Substitutions in an antibody Fv designed against a DUF3892 domain-containing protein

Target, from Enterobacteriaceae: MSTYYVYAVHYDSTHSHIEQLKVAQNGCSFIYWSRQEVVNRIYRRTDEFITAVATGNGNYERGALVIIDPVDGIYYLKTVADWTTRDNLGSLPEY

Starting Fv: VH: EVQLQQSGVELVRAGSSVKMSCKASGYDITKYFTNWVKQRPGQGLEWIGYNYAKEGITAYNEKFKGKTTLTVDKSSSTAYMQLRSLTSEDSAVYFCARDMLLDEPEPREYWGQGTTLTVSS VL: DIQMTQIPSSLSASLGDRVSISCRASQDISKYLNWYQQKPDGTIKLLIYFASILLSGVPSRFSGSGSGTDYSLTISNLEQEDIATYFCQQLFSQAGTFGGGTKLEIK

Computed backbone of the complex, before any changes:
């Protein structure tokens, strides 16, 4: 199982759903994956995704585990202990 | 029609190896994970591992590392599981299963019928 | 490994009954839980994923619920075809662990 850090997210035009995530393994180039690709990788247990929390000076620390929360046929991405019914990866930068 | 057809009953001697097959039809075997599951008589199910040929990924349950090798042959649309150094503990029914993609309109898993392995001393 | 404790190990009920099967995980699995049916002939199929989502074609008398560590499968209005062994499986960790199974018989 590989660990990817989530650095930023891209919402749809209505700001309702995450469409794309900016991710990277430690020390690797960024990859831009769709929400569905990330959902599939979590569900299939190939990868884990952890938010990257900026600490300043261009540095990051390990944030929270990203999980799938299915609600009414939609697979939302959220952090552990988040009880919302929408995508919620904390205060990650948007692009 | 999606189907997984497994090889038949295997009778093998302790200490030898066996290679079971799981032939996929009705889908591209490389697009989905092929999982393998063990069921001993009177016991529950144990996940062995999976192979995902599109990305060259294989993962194993720690209990089965060194015991098993999972492969996929795209040209024959067949997944294989090899068990080595067989003991009576390896006597079981072994299933292959295709996982599901959550982005499909009707996600569905498919299971093979199982291969019964009996290891004799 | 995440252990899955499934109870009861066997269950006998009448046609038309409502029964429930319980699975408890050794840690929070965030609803990453499947329910499987294994018919007496050995065939296995997935009934429910993410604790509560029925696969297409599964009868609506099957339902799943739960969160955190505690999950259940409920079968209402039991039918003869429901004779089977039922398994839960957690999918939170890579080594997806199964419960011990519940053998359902109709008396």

The site ran from a helix bearing Q36, R41, Y43 and R44, through the loop residues R45 and T46, to a hydrophobic patch of L65, I68, P70 and Y75. In the starting design, the heavy chain lay mainly along the helix, while the light chain covered the patch and reached R45. Binder residues carry H: or L: for their chain, target residues have no prefix, and numbering is sequential along each chain. Every structure and binding outcome here was computed, not measured.

1. Our calculations indicated that H:L102→I with H:D103→N strongly disfavored complex formation. In CDR-H3, the leucine had packed against Y43 and Y75, and the aspartate against Q36. The candidate could not be placed reliably on the target, so neither the altered branching nor the lost charge could be singled out. The starting design was retained.

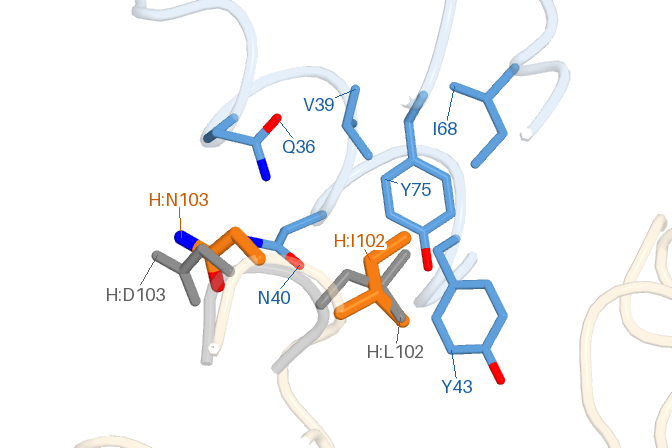
H:L102→I and H:D103→N near Q36, Y43 and Y75, with old side chains in gray, new ones in orange and target residues in blue. These views use one predicted model apiece and draw its polar contacts as dashes; a bond that most other predictions lack is treated as absent in the text.

2. Upon L:L91→V, the complex was predicted to form less readily. This CDR-L3 leucine had rested against R45. The shorter valine may have failed to fill that space, although the model was too uncertain to show it. The starting design again stood.

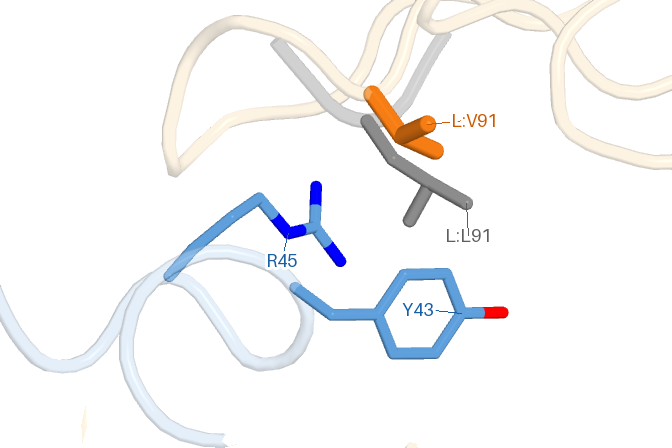
L:L91→V with target residues Y43 and R45.

3. With H:D99→E and L:A95→V, the binder was expected to bind far better. The CDR-H3 aspartate had formed a salt bridge with R44, whereas the longer glutamate paired with R45. H:E55 took up R44, H:I57 met T46, and H:D103 gained a hydrogen bond to N40. The alanine had only grazed R45, and the valine made no lasting contact. Giving both arginines an acidic partner plausibly helped, but neither substitution was tested alone. Both were carried forward.

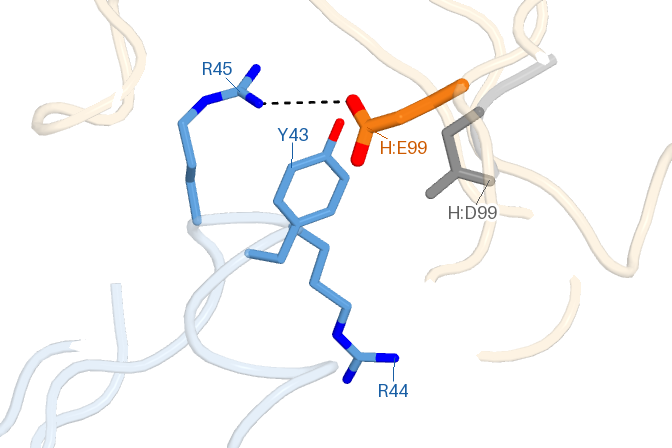
H:D99→E with target residues Y43, R44 and R45.

4. Calculations indicated that L:F50→N strongly disfavored complex formation compared with the best design so far. The CDR-L2 phenylalanine had packed against Y43, I68, P70 and Y75, bridging the helix and the hydrophobic patch. No dependable pose emerged with asparagine, probably because a small polar amide could not cover this nonpolar surface. The phenylalanine stayed.

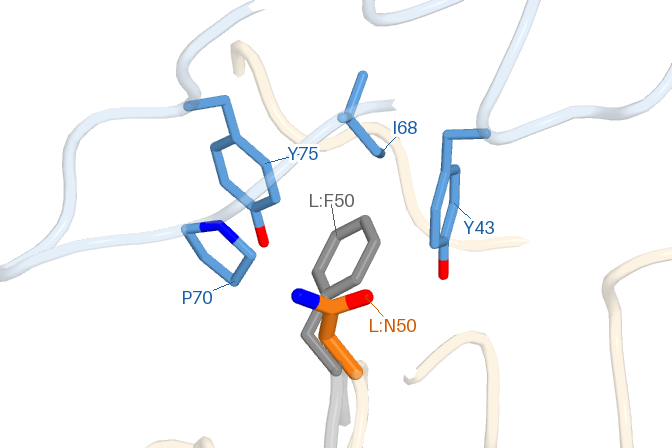
L:F50→N with target residues Y43, I68, P70 and Y75.

5. Upon H:E55→D and L:Q94→Y, the modelled complex formed less readily. The CDR-H2 glutamate had paired with R44; in a shifted pose, the aspartate paired with R41 and lay near the like charge of E37. The CDR-L3 tyrosine packed on R45 without the glutamine's backbone-mediated hydrogen bonds to it. H:E99 also lost R45, and H:D103 left Q36 and N40. New contacts from H:Y50 and H:Y52 apparently did not compensate. The cost could not be divided between the substitutions, and neither was kept.

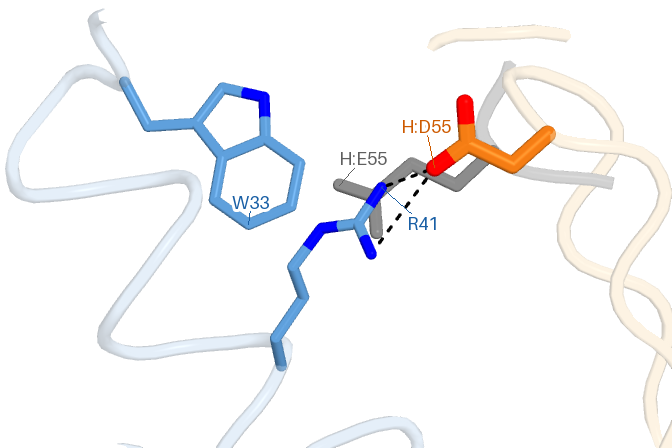
H:E55→D with target residues W33 and R41, the previous binder laid onto the new pose.

6. With H:F33→V, the binder was predicted to bind better. The CDR-H1 phenylalanine had covered R44 and T46, while valine touched only R44. H:Y50 now packed on T46 and H:Y52 on R44, suggesting that removing the ring let CDR-H2 settle against the target. H:E99 switched from R45 to R44, and H:E55 lost its salt bridge there. This candidate became the best design so far.

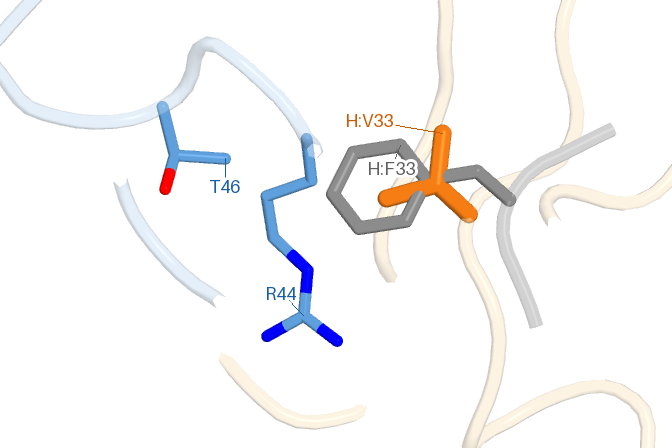
H:F33→V with target residues R44 and T46.

7. Our calculations indicated that L:Y32→L with L:F92→I was about neutral toward complex formation. The CDR-L1 tyrosine had packed on I42, I67 and I68 and hydrogen-bonded to the I68 backbone; leucine only brushed I67. Isoleucine in CDR-L3 kept little of the phenylalanine's contact with L65. Meanwhile, H:E55 regained R44, and H:E99 returned to R45 and packed on Y43, which may have offset the losses. The pair was not adopted.

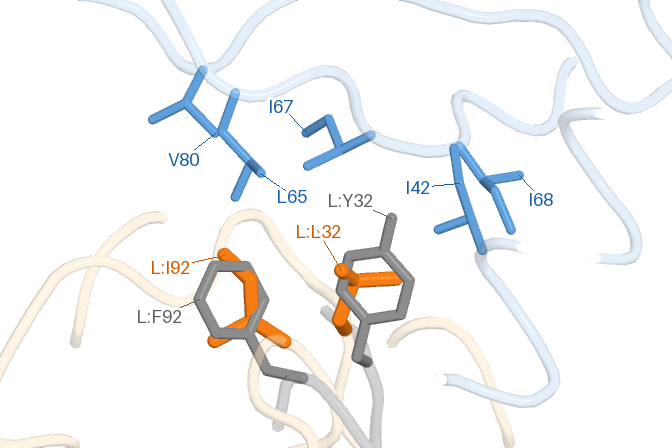
L:Y32→L and L:F92→I with target residues I42, L65, I67, I68 and V80.

8. Upon L:S30→H, the complex was predicted to form more readily. The CDR-L1 serine had scarcely reached I67, but the histidine ring packed on both I67 and V80, plausibly extending the buried surface at the edge of the patch. As in the previous candidate, H:E55 paired with R44, while H:E99 paired with R45 and lay against Y43. The histidine was carried forward.

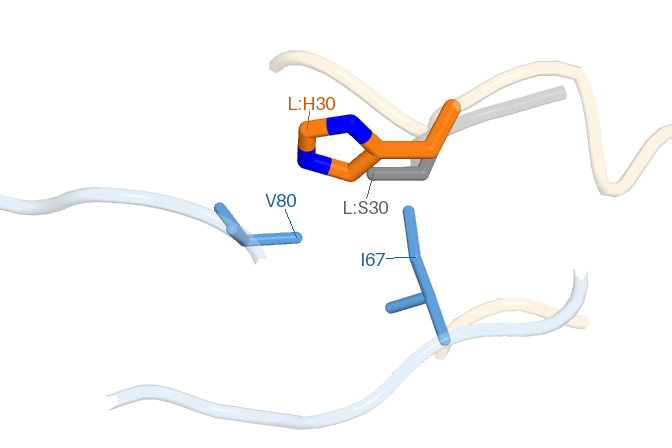
L:S30→H with target residues I67 and V80.

9. With H:V33→W, the binder was expected to bind worse. Tryptophan packed on R44 as valine had, but H:N35 lost its hydrogen bond to R45, and H:Y50 gave up its packing and backbone hydrogen bond there. H:Y50 bonded to the R44 backbone instead, and L:Y32 gained packing on I68. The bulky ring seemed to disturb its neighbors' hold on R45, and valine was retained.

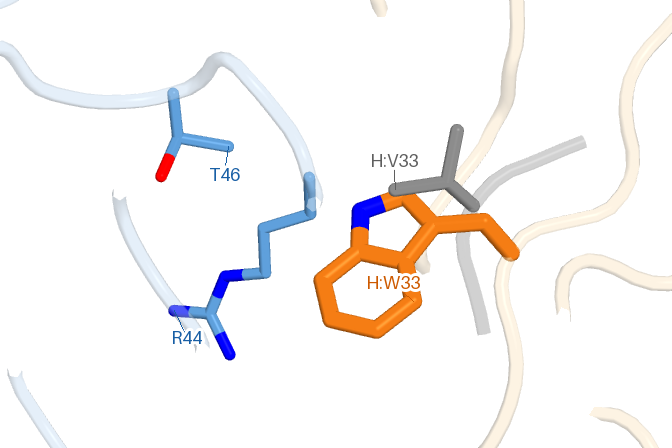
H:V33→W with target residues R44 and T46.

10. Calculations indicated that H:V33→A with H:I57→W disfavored complex formation. Alanine still touched R44, and the CDR-H2 tryptophan added R41 to the isoleucine's contact with T46. H:Y50 and H:E99 gained packing on R44, and H:Y50 hydrogen-bonded to T46, but H:N35 and H:Y50 again let go of R45. That loss may have been the cost, though either substitution could have caused it. Both were dropped.

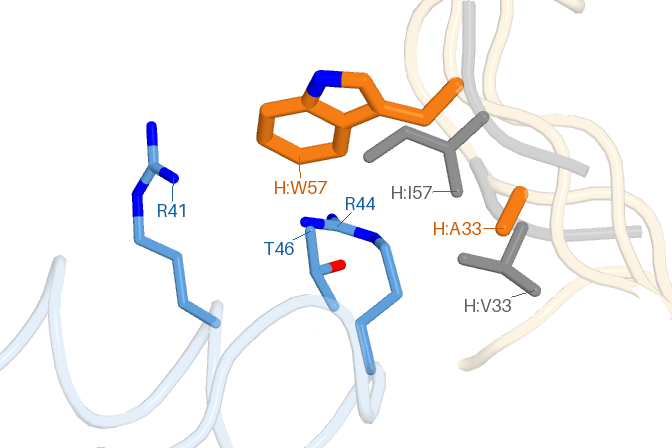
H:V33→A and H:I57→W with target residues R41, R44 and T46.

11. Upon L:L91→Y, the modelled complex formed about as readily. Tyrosine packed on Y43 where leucine had packed on R45, and L:F92 gained contact with I67. Taken with the earlier valine result, this suggested that the position needed enough reach to meet the target, with some freedom in its partner. Leucine stayed.

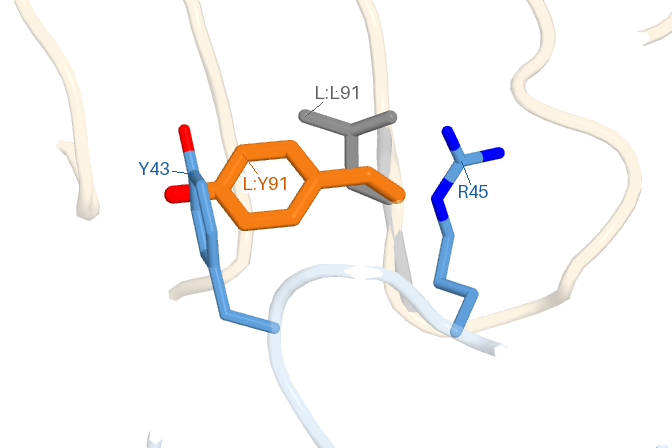
L:L91→Y with target residues Y43 and R45.

12. With H:Y52→E, the binder was predicted to bind about equally well. The CDR-H2 tyrosine had packed on R44; glutamate did too, adding a salt bridge to it and contact with T46. Since H:E55 already paired with R44, another acid may have offered little beyond the cost of shedding its water. The substitution was not kept.

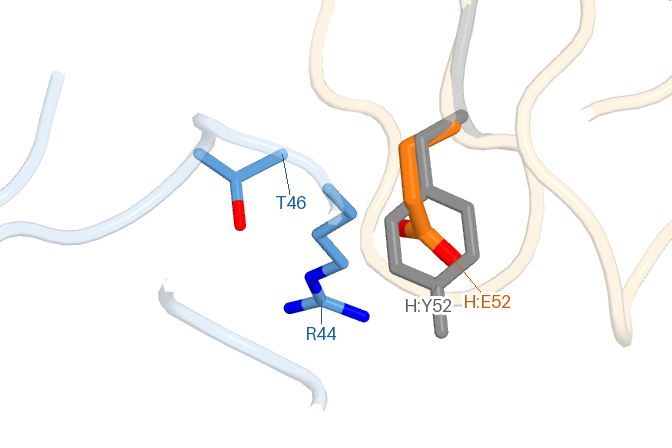
H:Y52→E with target residues R44 and T46.

13. Our calculations indicated that L:F92→I, this time alone, was roughly neutral toward complex formation. Phenylalanine had packed on L65, while isoleucine merely grazed I67. The L65 contact therefore appeared to contribute little, and the best design so far was unchanged.

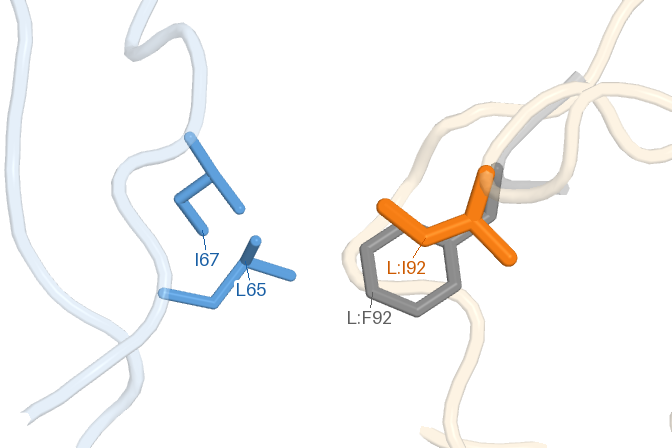
L:F92→I with target residues L65 and I67.

14. Upon H:V33→Y, the complex was predicted to form far less readily. Tyrosine added T46 to valine's contact with R44, but H:I57 lost T46, and H:Y50 lost its packing and backbone hydrogen bond at R45. Like phenylalanine and tryptophan, it seemed to crowd CDR-H2, although the contacts did not explain why it cost more than the larger tryptophan. Valine remained.

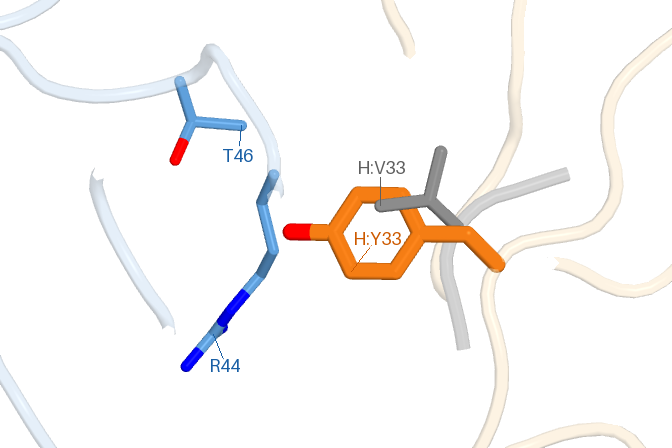
H:V33→Y with target residues R44 and T46.

15. With H:L102→Y, the binder was expected to bind far worse. Tyrosine kept leucine's contacts with Y43 and Y75 and added V39. However, L:F50 lost Y43, H:Y50 lost its packing on R45, and L:Q94 lost M1. The ring was probably too large for this space and displaced other parts of the interface. Leucine was retained.

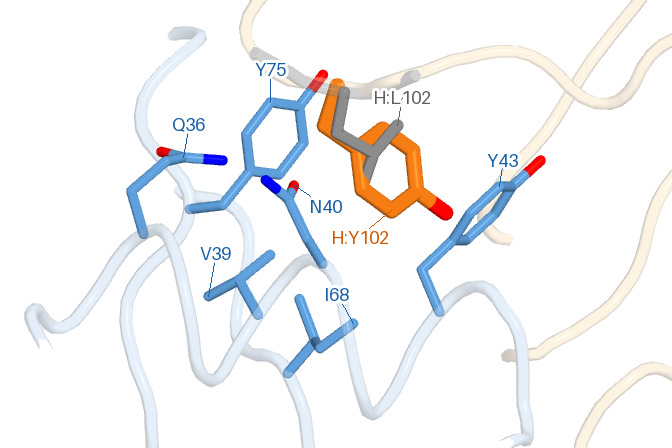
H:L102→Y with target residues including V39, Y43 and Y75.

16. Calculations indicated that H:D103→E was about neutral toward complex formation. Both acids packed on Q36 and hydrogen-bonded to N40, and with glutamate H:L102 also touched V39. This polar part of the helix seemed to accept either length, and aspartate stayed.

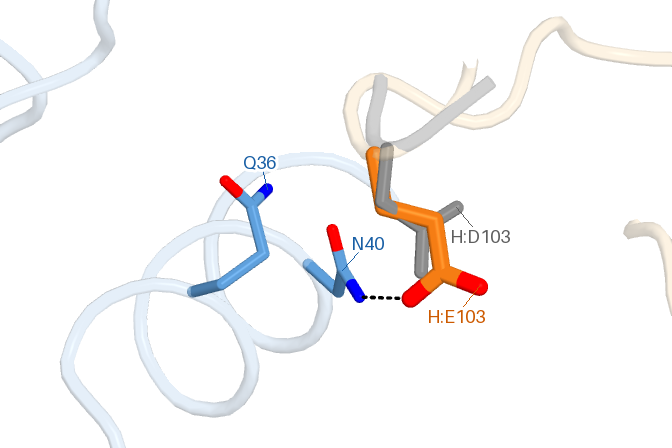
H:D103→E with target residues Q36 and N40.

17. Upon H:Y50→F, the modelled complex formed about as readily. Phenylalanine preserved the packing on R45 and T46 but lacked tyrosine's hydrogen bond to the R45 backbone. This suggested that the ring mattered more than the hydroxyl, and that lost packing better explained the costs around H:V33. Tyrosine was kept.

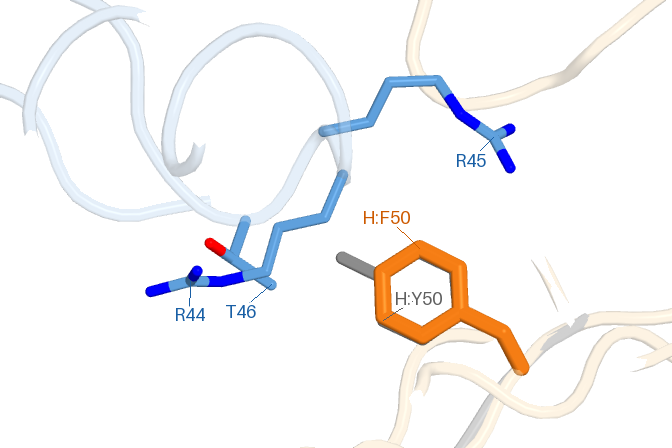
H:Y50→F with target residues R44, R45 and T46.

The best design overall was candidate 8, carrying H:F33→V, H:D99→E, L:S30→H and L:A95→V. It was predicted to bind far better than the start, with a confidently modelled interface.

Final Fv: VH: EVQLQQSGVELVRAGSSVKMSCKASGYDITKYVTNWVKQRPGQGLEWIGYNYAKEGITAYNEKFKGKTTLTVDKSSSTAYMQLRSLTSEDSAVYFCAREMLLDEPEPREYWGQGTTLTVSS VL: DIQMTQIPSSLSASLGDRVSISCRASQDIHKYLNWYQQKPDGTIKLLIYFASILLSGVPSRFSGSGSGTDYSLTISNLEQEDIATYFCQQLFSQVGTFGGGTKLEIK

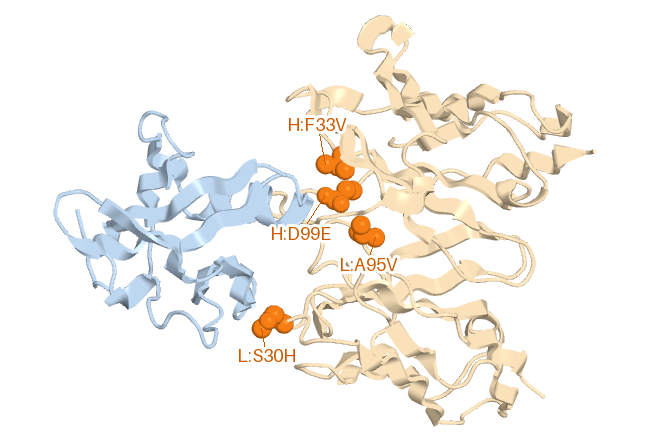
The final complex, with the target in pale blue, the binder in pale orange and side chains that differ from the start as orange spheres.

The predictions favored a binder that held both the arginine-rich end of the helix and the neighboring hydrophobic patch. At the arginines, they favored glutamates, with H:E99 reaching R45 and H:E55 reaching R41 and R44, though neither was varied alone. R45 was further held by an aromatic ring at H:50, leucine or a similarly long-reaching alternative nearby at L:91, and hydrogen bonds from H:N35 and L:Q94. Compact valine at H:33 appeared to leave room for this arrangement. On the patch, the predictions favored phenylalanine at L:50 and leucine at H:102 against Y43 and Y75, with histidine at L:30 covering I67 and V80. H:52 and L:92 tolerated the replacements tried, and either acid served at H:103.

The predictions argued against aromatic residues at H:33, tyrosine at H:102, a small polar residue at L:50 and valine at L:91. Extra contacts were generally a poor trade when they cost the binder its hold on R45 or Y43.